# Designing a nanobody against a nuclear transport factor 2 family protein

The target is a nuclear transport factor 2 family protein from Actinomycetota: MSVHDDLLELERAAWKAFSSDGDSAAAFYEQVLARHVLMLLPGGLVIDDRAQIVDSMRGAPWTSFELSNERVLQLTEGSAVGAYQATARRGKSDYTALFNSTYVREGDSWRLAVHQQTPV

The starting binder is a nanobody, numbered sequentially along its chain: QVQLVESGGGLVQAGGSLRLSCGASGTTSGIDYMGWYRQASGKQRELVASILPLPGAIYADSVKGRFTISRDNAKNTVYLQMNSLKPEDTAVYYCKAFITRNREEKDYWGQGTQVTVSS

This is the structural model for those sequences.
């Protein structure tokens, strides 16, 4: 099984959780975050506290999502980046952004170390 | 151009509540982020709360559990409900919006509204 497939499977699982309910999204992030984590969000926001990140995921679920232009760049044996565009819809709202998800290996698992969004 | 107008500030006793409002007008399509910052006398401006498409609401540790941010997209208005106010919350509160679909990506700030919490 390739690193490409592993990372994209993780990202699709994240988006399924974002589309289920806020407790599901929080539970997913609780399991997937690396020991040290950094989120870079629109408006110049930077979050590095695991509890704050997990709690922030308790939002209203998306009703649909689509990922496109998926790319994986493996940097080392233990580090890789998944990048893609996501379009998500919730009620009358939609959101389109480029995503960067940087994973590091912690033991036998890939863990999310950096998350970045660039709205389009 | 986007214009942000804050209201709801004032003087309140410790333990009290205030609700701030910030309405956005003008060319408001493409607003991806709205939030509240505050600046106490002699200190740097700091984030209080923000609301984004993903994740959801983000709060400074000092206000978590006491303040709630919400947004009315139909009115392009963001609210900050401030409960259990403390003297340390005394500051000028500023509304911020960020637009990424404007070709000149810009932060837009309101004029600020004073919140004073007396003991």
């Amino acid at each position: 099984m390739s690193v490409h497939d592993d990372l994209l499977e993780l990202e699709r699982a994240a988006w399924k959780a974002f589309s289920s309910d806020g407790d599901s999204a929080a539970a997913f992030y609780e399991q997937v975050l690396a020991r040290h984590v950094l989120m870079l969000l629109p408006g110049g926001l930077v979050i590095d506290d695991r509890a704050q990140i997990v709690d922030s995921m308790r939002g209203a679920p998306w009703t649909s999502f689509e990922l496109s232009n998926e790319r994986v760049l493996q940097l080392t044996e233990g580090s890789a980046v998944g990048a893609y565009q996501a379009t998500a819809r919730r009620g009358k709202s939609d959101y389109t952004a480029l995503f960067n998800s940087t994973y590091v290996r912690e033991g036998d698992s890939w863990r999310l170390a950096v998350h970045q969004q660039t709205p389009v | 151009q986007v214009q942000l107008v804050e209201s709801g500030g004032g003087l309140v006793q410790a333990g009290g509540s205030l609700r701030l409002s910030c309405g956005a007008s003008g060319t408001t399509s493409g607003i991806d982020y709205m939030g509240w910052y505050r600046q106490a006398s002699g200190k740097q401006r700091e984030l209080v709360a923000s609301i984004l498409p993903l994740p959801g609401a983000i709060y400074a540790d000092s206000v978590k559990g006491r303040f709630t941010i919400s947004r009315d997209n139909a009115k392009n208005t963001v609210y900050l409900q401030m409960n259990s106010l403390k003297p340390e919350d005394t500051a000028v509160y500023y509304c911020k919006a960020f637009i990424t679909r404007n070709r000149e990506e810009k932060d837009y700030w309101g004029q600020g509204t004073q919140v004073t919490v007396s003991s």

Nothing here was measured, and every structure and outcome is a computed prediction.

1. Problem: Would a variant that swaps the binder's tyrosine 33 to histidine, proline 53 to glutamine and leucine 54 to phenylalanine bind the target better or worse than the starting design? Solution: Better, by prediction. In the CDR2 loop, Leu54 lies against target Trp15, Phe18 and Phe99. Phe54 gives up Trp15 but adds Met57, Trp62 and Tyr95, suggesting that its ring fills this aromatic pocket more fully. Gln53 loses target Trp62 and gains a backbone hydrogen bond to Arg90, while His33 in CDR1 trades target Gly43 for Pro42. The swaps share the credit, and all carry forward.

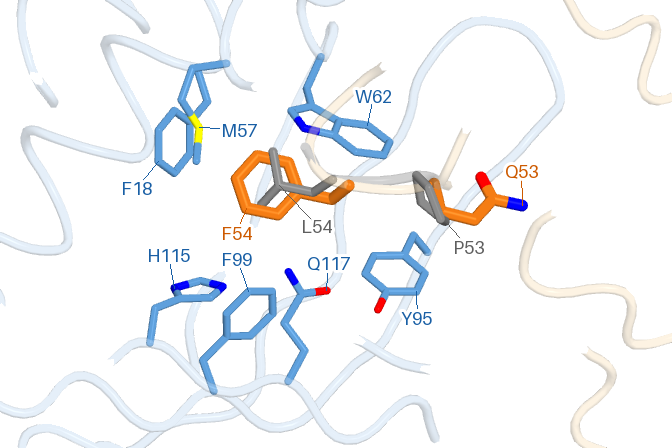
Leucine 54 to phenylalanine and proline 53 to glutamine near target Phe18, Trp62 and Tyr95, with old side chains gray, new ones orange and target residues blue. These views use one predicted model apiece and draw its polar contacts as dashes; the discussion ignores those that don't recur across predictions.

2. Problem: With aspartate 32 to proline, serine 50 to aspartate and leucine 52 to glycine, which way does binding move? Solution: Downward, in the model. The binder docks differently, with Pro32 against target Ser56, Arg58 and Gly59, and Asp50 forming a salt bridge with target Arg90. Glycine removes Leu52's hydrophobic contact with target Leu41 and Leu45, which may help explain the shift.

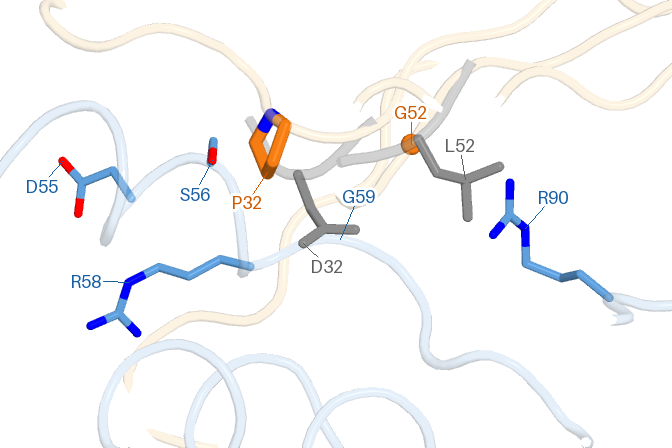
Aspartate 32 to proline and leucine 52 to glycine near target Ser56, Arg58 and Arg90, with the earlier binder overlaid on the variant's pose.

3. Problem: What do serine 50 to arginine, alanine 57 to aspartate and tyrosine 59 to serine mean for target engagement? Solution: Probably much weaker engagement. The model cannot place the binder reliably. Ser50 and Ala57 in CDR2 only graze target Leu45 and Ser56, respectively, and larger, charged replacements may be hard to accommodate there.

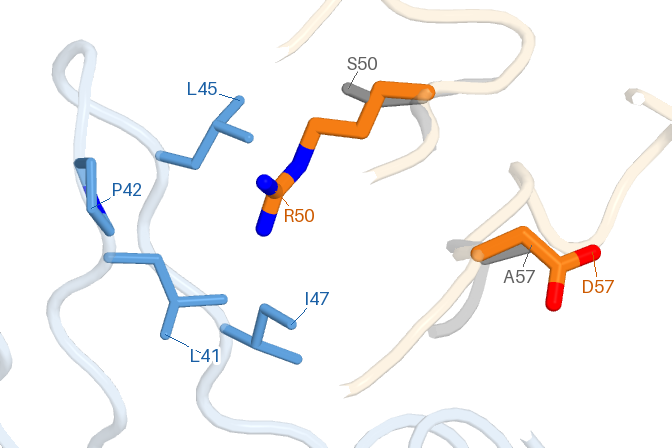
Serine 50 to arginine and alanine 57 to aspartate, overlaid on the earlier pose near target Leu41, Leu45 and Ile47.

4. Problem: Were the binder to carry proline 55 to serine, glycine 56 to serine and isoleucine 58 to valine, how would it fare? Solution: Likely far worse than the best design so far. No dependable complex emerges. Before the swaps, Pro55 nestles against target Met39, Leu41, Ser56 and Met57, Gly56 shares a backbone hydrogen bond with target Ser56, and Ile58 meets target Ile47. The changes plausibly reshape this turn and reduce its hydrophobic surface.

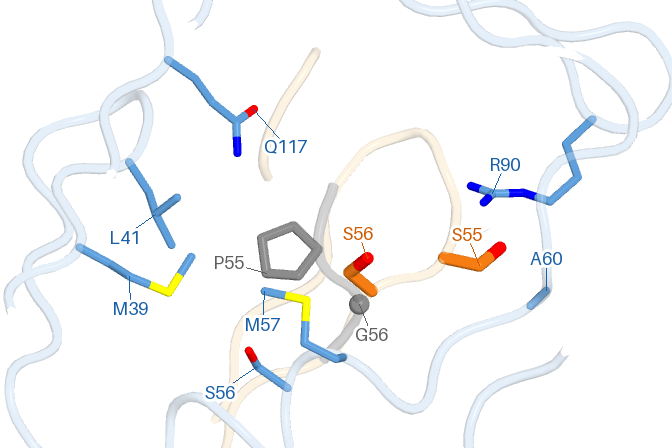
Proline 55 to serine and glycine 56 to serine, overlaid on the earlier pose near target Met39, Leu41, Ser56 and Met57.

5. Problem: Do phenylalanine 54 to proline, alanine 57 to threonine and asparagine 102 to aspartate compromise recognition? Solution: Yes, predicted recognition suffers badly. The binder finds no convincing position. Asn102 in CDR3 has no lasting contact to lose and Ala57 very little, so suspicion falls on position 54. Proline lacks the aromatic ring and may disturb the backbone hydrogen bond to target Gln117.

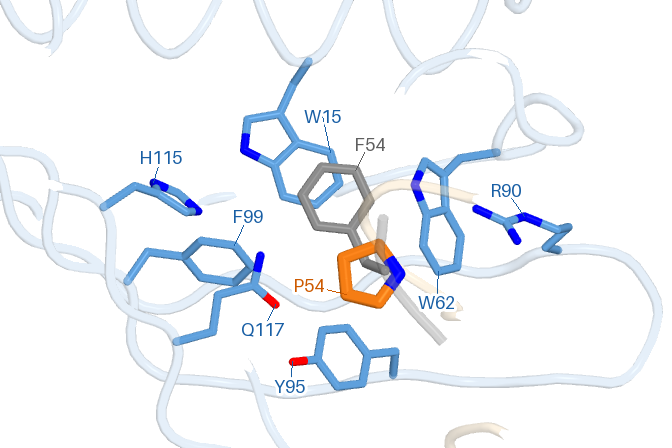
Phenylalanine 54 to proline among target Trp62, Tyr95, Phe99 and Gln117.

6. Problem: Do histidine 33 to isoleucine, phenylalanine 54 to methionine and tyrosine 59 to serine make a weaker binder? Solution: Yes, it is predicted to be weaker. Met54 stays in the pocket and reaches target Trp15, but loses Met57 and Trp62, so a flexible chain may fit less well than a ring. Ile33 also loses target Leu45, and Ser59 lacks the backbone hydrogen bond to target Gln52, leaving the blame uncertain.

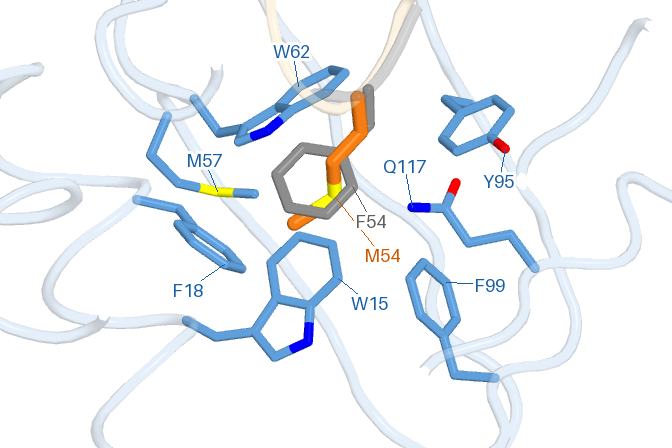
Phenylalanine 54 to methionine among target Trp15, Phe18, Met57 and Trp62.

7. Problem: Would the glutamine 53 to glutamate variant bind better or worse than the best design so far? Solution: Neither, as predicted binding is about the same. Both residues rest on target Tyr95 and hydrogen bond to target Arg90 through the backbone. The added negative charge brings no evident benefit, and Gln53 stays.

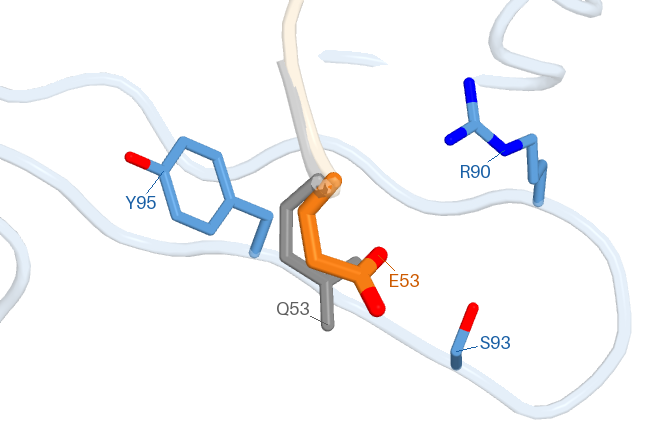
Glutamine 53 to glutamate beside target Arg90, Ser93 and Tyr95.

8. Problem: In which direction do glutamine 53 to asparagine, tyrosine 59 to proline and phenylalanine 98 to isoleucine move binding? Solution: Sharply downward, by prediction. The binder's placement becomes unreliable. Proline could distort the backbone that bonds to target Gln52, while isoleucine removes a CDR3 ring lying on target Pro42 and Gly43. Shortening residue 53 may also contribute.

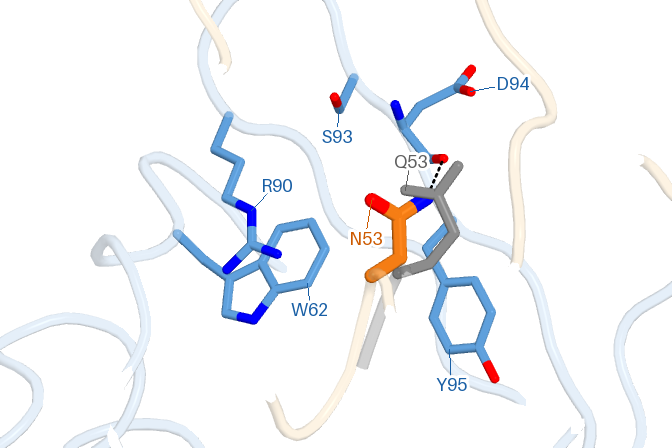
Glutamine 53 to asparagine near target Arg90, Asp94 and Tyr95.

9. Problem: How do glutamine 53 to glutamate, alanine 57 to threonine and isoleucine 99 to leucine affect engagement? Solution: Probably no change. Glu53 preserves glutamine's contacts, Thr57 still only brushes target Ser56, and neither residue at 99 touches the target consistently. None is kept, but this tolerance of Thr57 strengthens the case against Pro54 in variant 5.

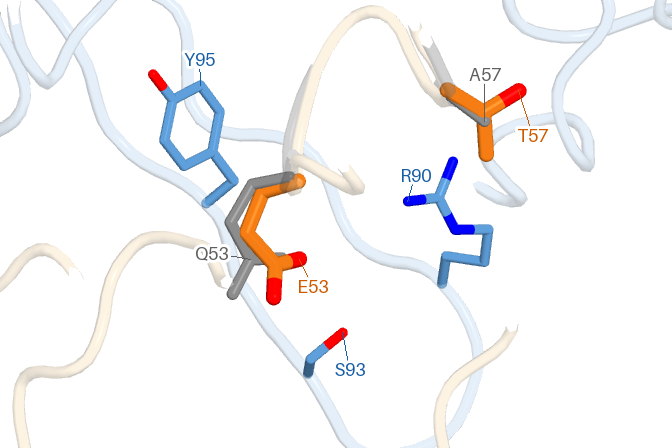
Glutamine 53 to glutamate and alanine 57 to threonine, with target Arg90, Ser93 and Tyr95.

10. Problem: How would the binder fare with tyrosine 59 to phenylalanine? Solution: Likely on par with the best design so far. The hydrogen bond to target Gln52 comes from the backbone and survives, which suggests the hydroxyl is dispensable. Tyr59 remains.

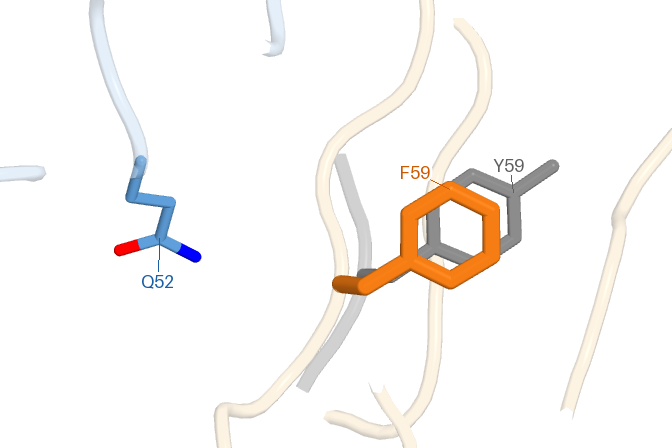
Tyrosine 59 to phenylalanine beside target Gln52.

11. Problem: Is recognition compromised by phenylalanine 54 to tyrosine, proline 55 to phenylalanine and tyrosine 59 to glutamate? Solution: Yes, severely, according to the model. It finds no trustworthy arrangement. Tyr54 would bring a hydroxyl into a largely hydrophobic pocket, and Phe55 may crowd the space by target Leu41 and Met57. Their effects cannot be separated from that of Glu59.

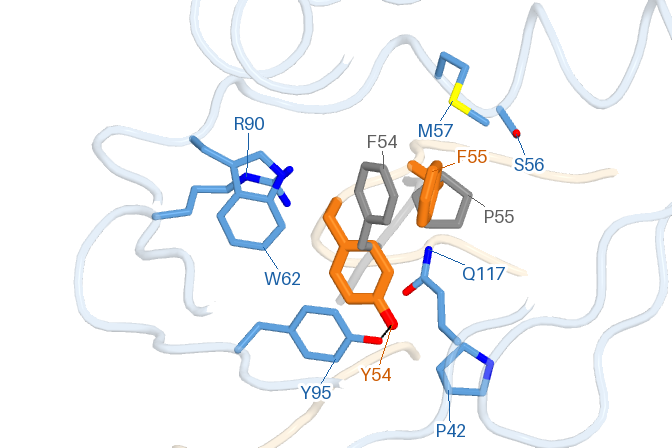
Phenylalanine 54 to tyrosine and proline 55 to phenylalanine near target Met57, Trp62 and Tyr95.

12. Problem: Does histidine 33 to valine make this a weaker binder? Solution: No, it is predicted to be stronger. Val33 keeps target Pro42 but loses Leu45, and binder Asp32 loses its own contact with Pro42. These losses do not explain the gain, although a compact nonpolar side chain may suit the proline surface. Val33 carries forward.

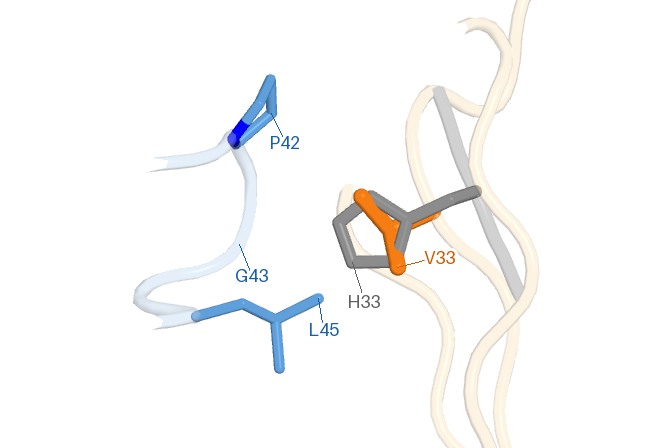
Histidine 33 to valine beside target Pro42, Gly43 and Leu45.

13. Problem: Would a variant with phenylalanine 54 to threonine, proline 55 to arginine and phenylalanine 98 to methionine bind better or worse than the best design so far? Solution: Far worse, by prediction. The model settles on no clear binding mode. Threonine is probably too small for the aromatic pocket, arginine would bring charge toward target Met39 and Leu41, and the ring against target Pro42 is gone.

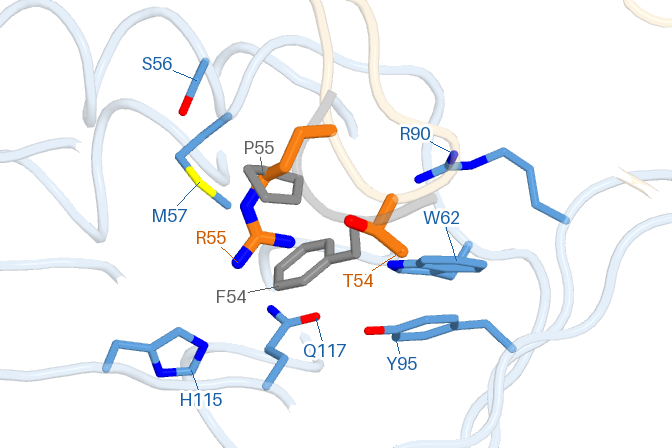
Phenylalanine 54 to threonine and proline 55 to arginine near target Met57, Trp62 and Arg90.

14. Problem: Which way does binding go with proline 55 to threonine, glycine 56 to arginine and lysine 96 to glutamate? Solution: Steeply downward, in the model. No credible docking remains. Lys96 only skims target Gly43 beforehand, so the CDR2 turn is the likelier cause. As in variant 4, replacing Pro55 and Gly56 may spoil its fit against target Ser56.

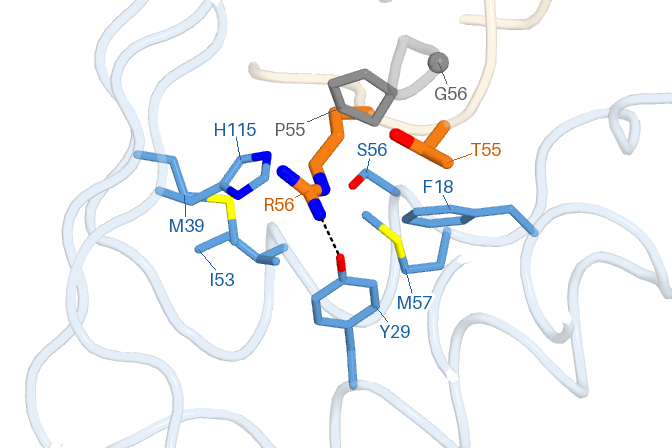
Glycine 56 to arginine and proline 55 to threonine near target Met39, Ser56 and Met57.

15. Problem: What happens to engagement with leucine 52 to phenylalanine, phenylalanine 54 to isoleucine and arginine 101 to tryptophan? Solution: It is expected to be much weaker. Phe52 adds target Pro42, but Ile54 loses target Met57 and Phe99 while gaining Trp15. Hydrogen bonds also disappear between Arg101 and the backbone of target Val120, and between Gln53 and target Arg90. The new packing apparently cannot compensate.

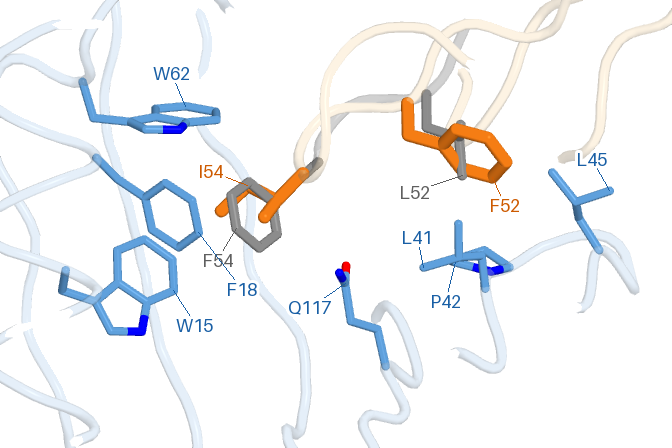
Phenylalanine 54 to isoleucine and leucine 52 to phenylalanine near target Trp15, Phe18, Leu41 and Pro42.

16. Problem: Were the binder to carry glycine 30 to asparagine, aspartate 32 to asparagine and glutamate 105 to glycine, how would it fare? Solution: Likely better than the best design so far. In CDR1, Asn32 settles against target Pro119, which aspartate only grazes, and Asn30 brushes target Asp94. Gln53 gains a hydrogen bond to that aspartate's backbone, and Phe54 adds target Trp15. Position 105 has no stable contact either way. Shedding negative charge or reseating the loops may help, and all three swaps carry forward.

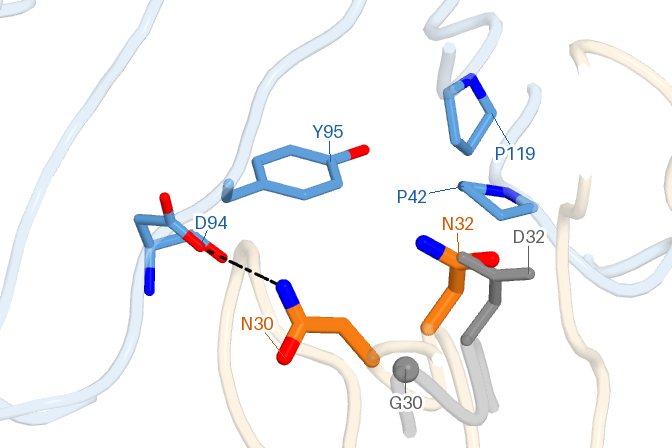
Aspartate 32 to asparagine and glycine 30 to asparagine near target Asp94 and Pro119.

17. Problem: Do valine 33 to alanine, glutamine 53 to lysine and phenylalanine 54 to leucine compromise recognition? Solution: Yes, predicted recognition declines. Ala33 scarcely reaches target Pro42, and Leu54 loses target Met57 and Trp62, although Lys53 picks up the latter. Binder Asp61 also comes close to the like-charged target Asp49. Looser packing and repulsion could both contribute.

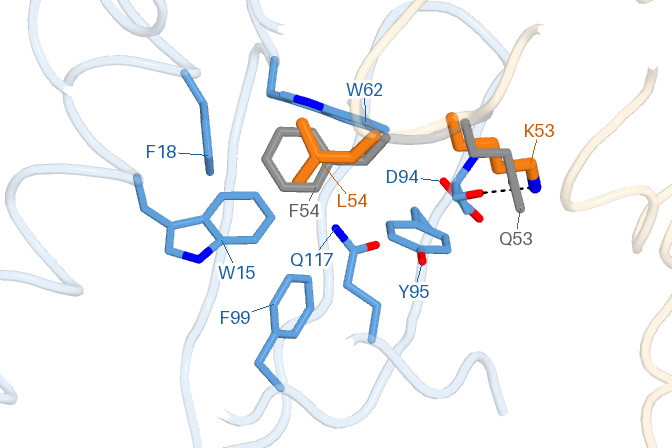
Phenylalanine 54 to leucine and glutamine 53 to lysine near target Phe18, Trp62 and Tyr95.

The best design overall is variant 16, which carries Asn30, Asn32, Val33, Gln53, Phe54 and Gly105. Its interface is modelled with confidence, and it is predicted to bind far better than the starting nanobody.

Final sequence: QVQLVESGGGLVQAGGSLRLSCGASGTTSNINVMGWYRQASGKQRELVASILQFPGAIYADSVKGRFTISRDNAKNTVYLQMNSLKPEDTAVYYCKAFITRNREGKDYWGQGTQVTVSS

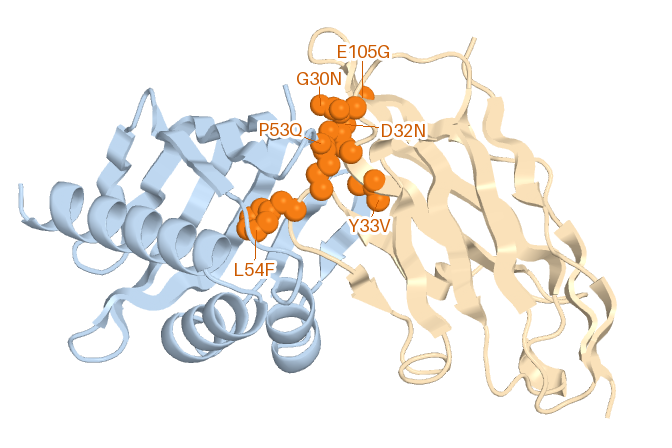
The final complex, with the target pale blue, the binder pale orange and side chains that differ from the start as orange spheres.

The predictions favor an interface built around CDR2. Phenylalanine at binder position 54 appears to suit the target pocket of Trp15, Phe18, Met57, Trp62, Tyr95 and Phe99, with its backbone bonded to Gln117. Every variant that replaces it fares worse, though always alongside other swaps. Beside it, the favored design keeps the compact Pro55 and Gly56 turn, with hydrophobic Leu52 and Ile58 covering target Leu41, Leu45 and Ile47.

Around this core, the model prefers valine to histidine at binder position 33, the only gain traced to a single swap. Neutral Asn32 meets target Pro119, aromatic Phe98 lies on target Pro42 and Gly43, and Lys64 forms a salt bridge with target Asp55. Some binder positions that bond through the backbone allow a little freedom, with glutamate tolerated at 53 and phenylalanine at 59.

The predictions argue against combinations that shrink the ring at 54 or make it polar, replace the proline and glycine of the turn, strip the side chain from 52, or put charge at 50.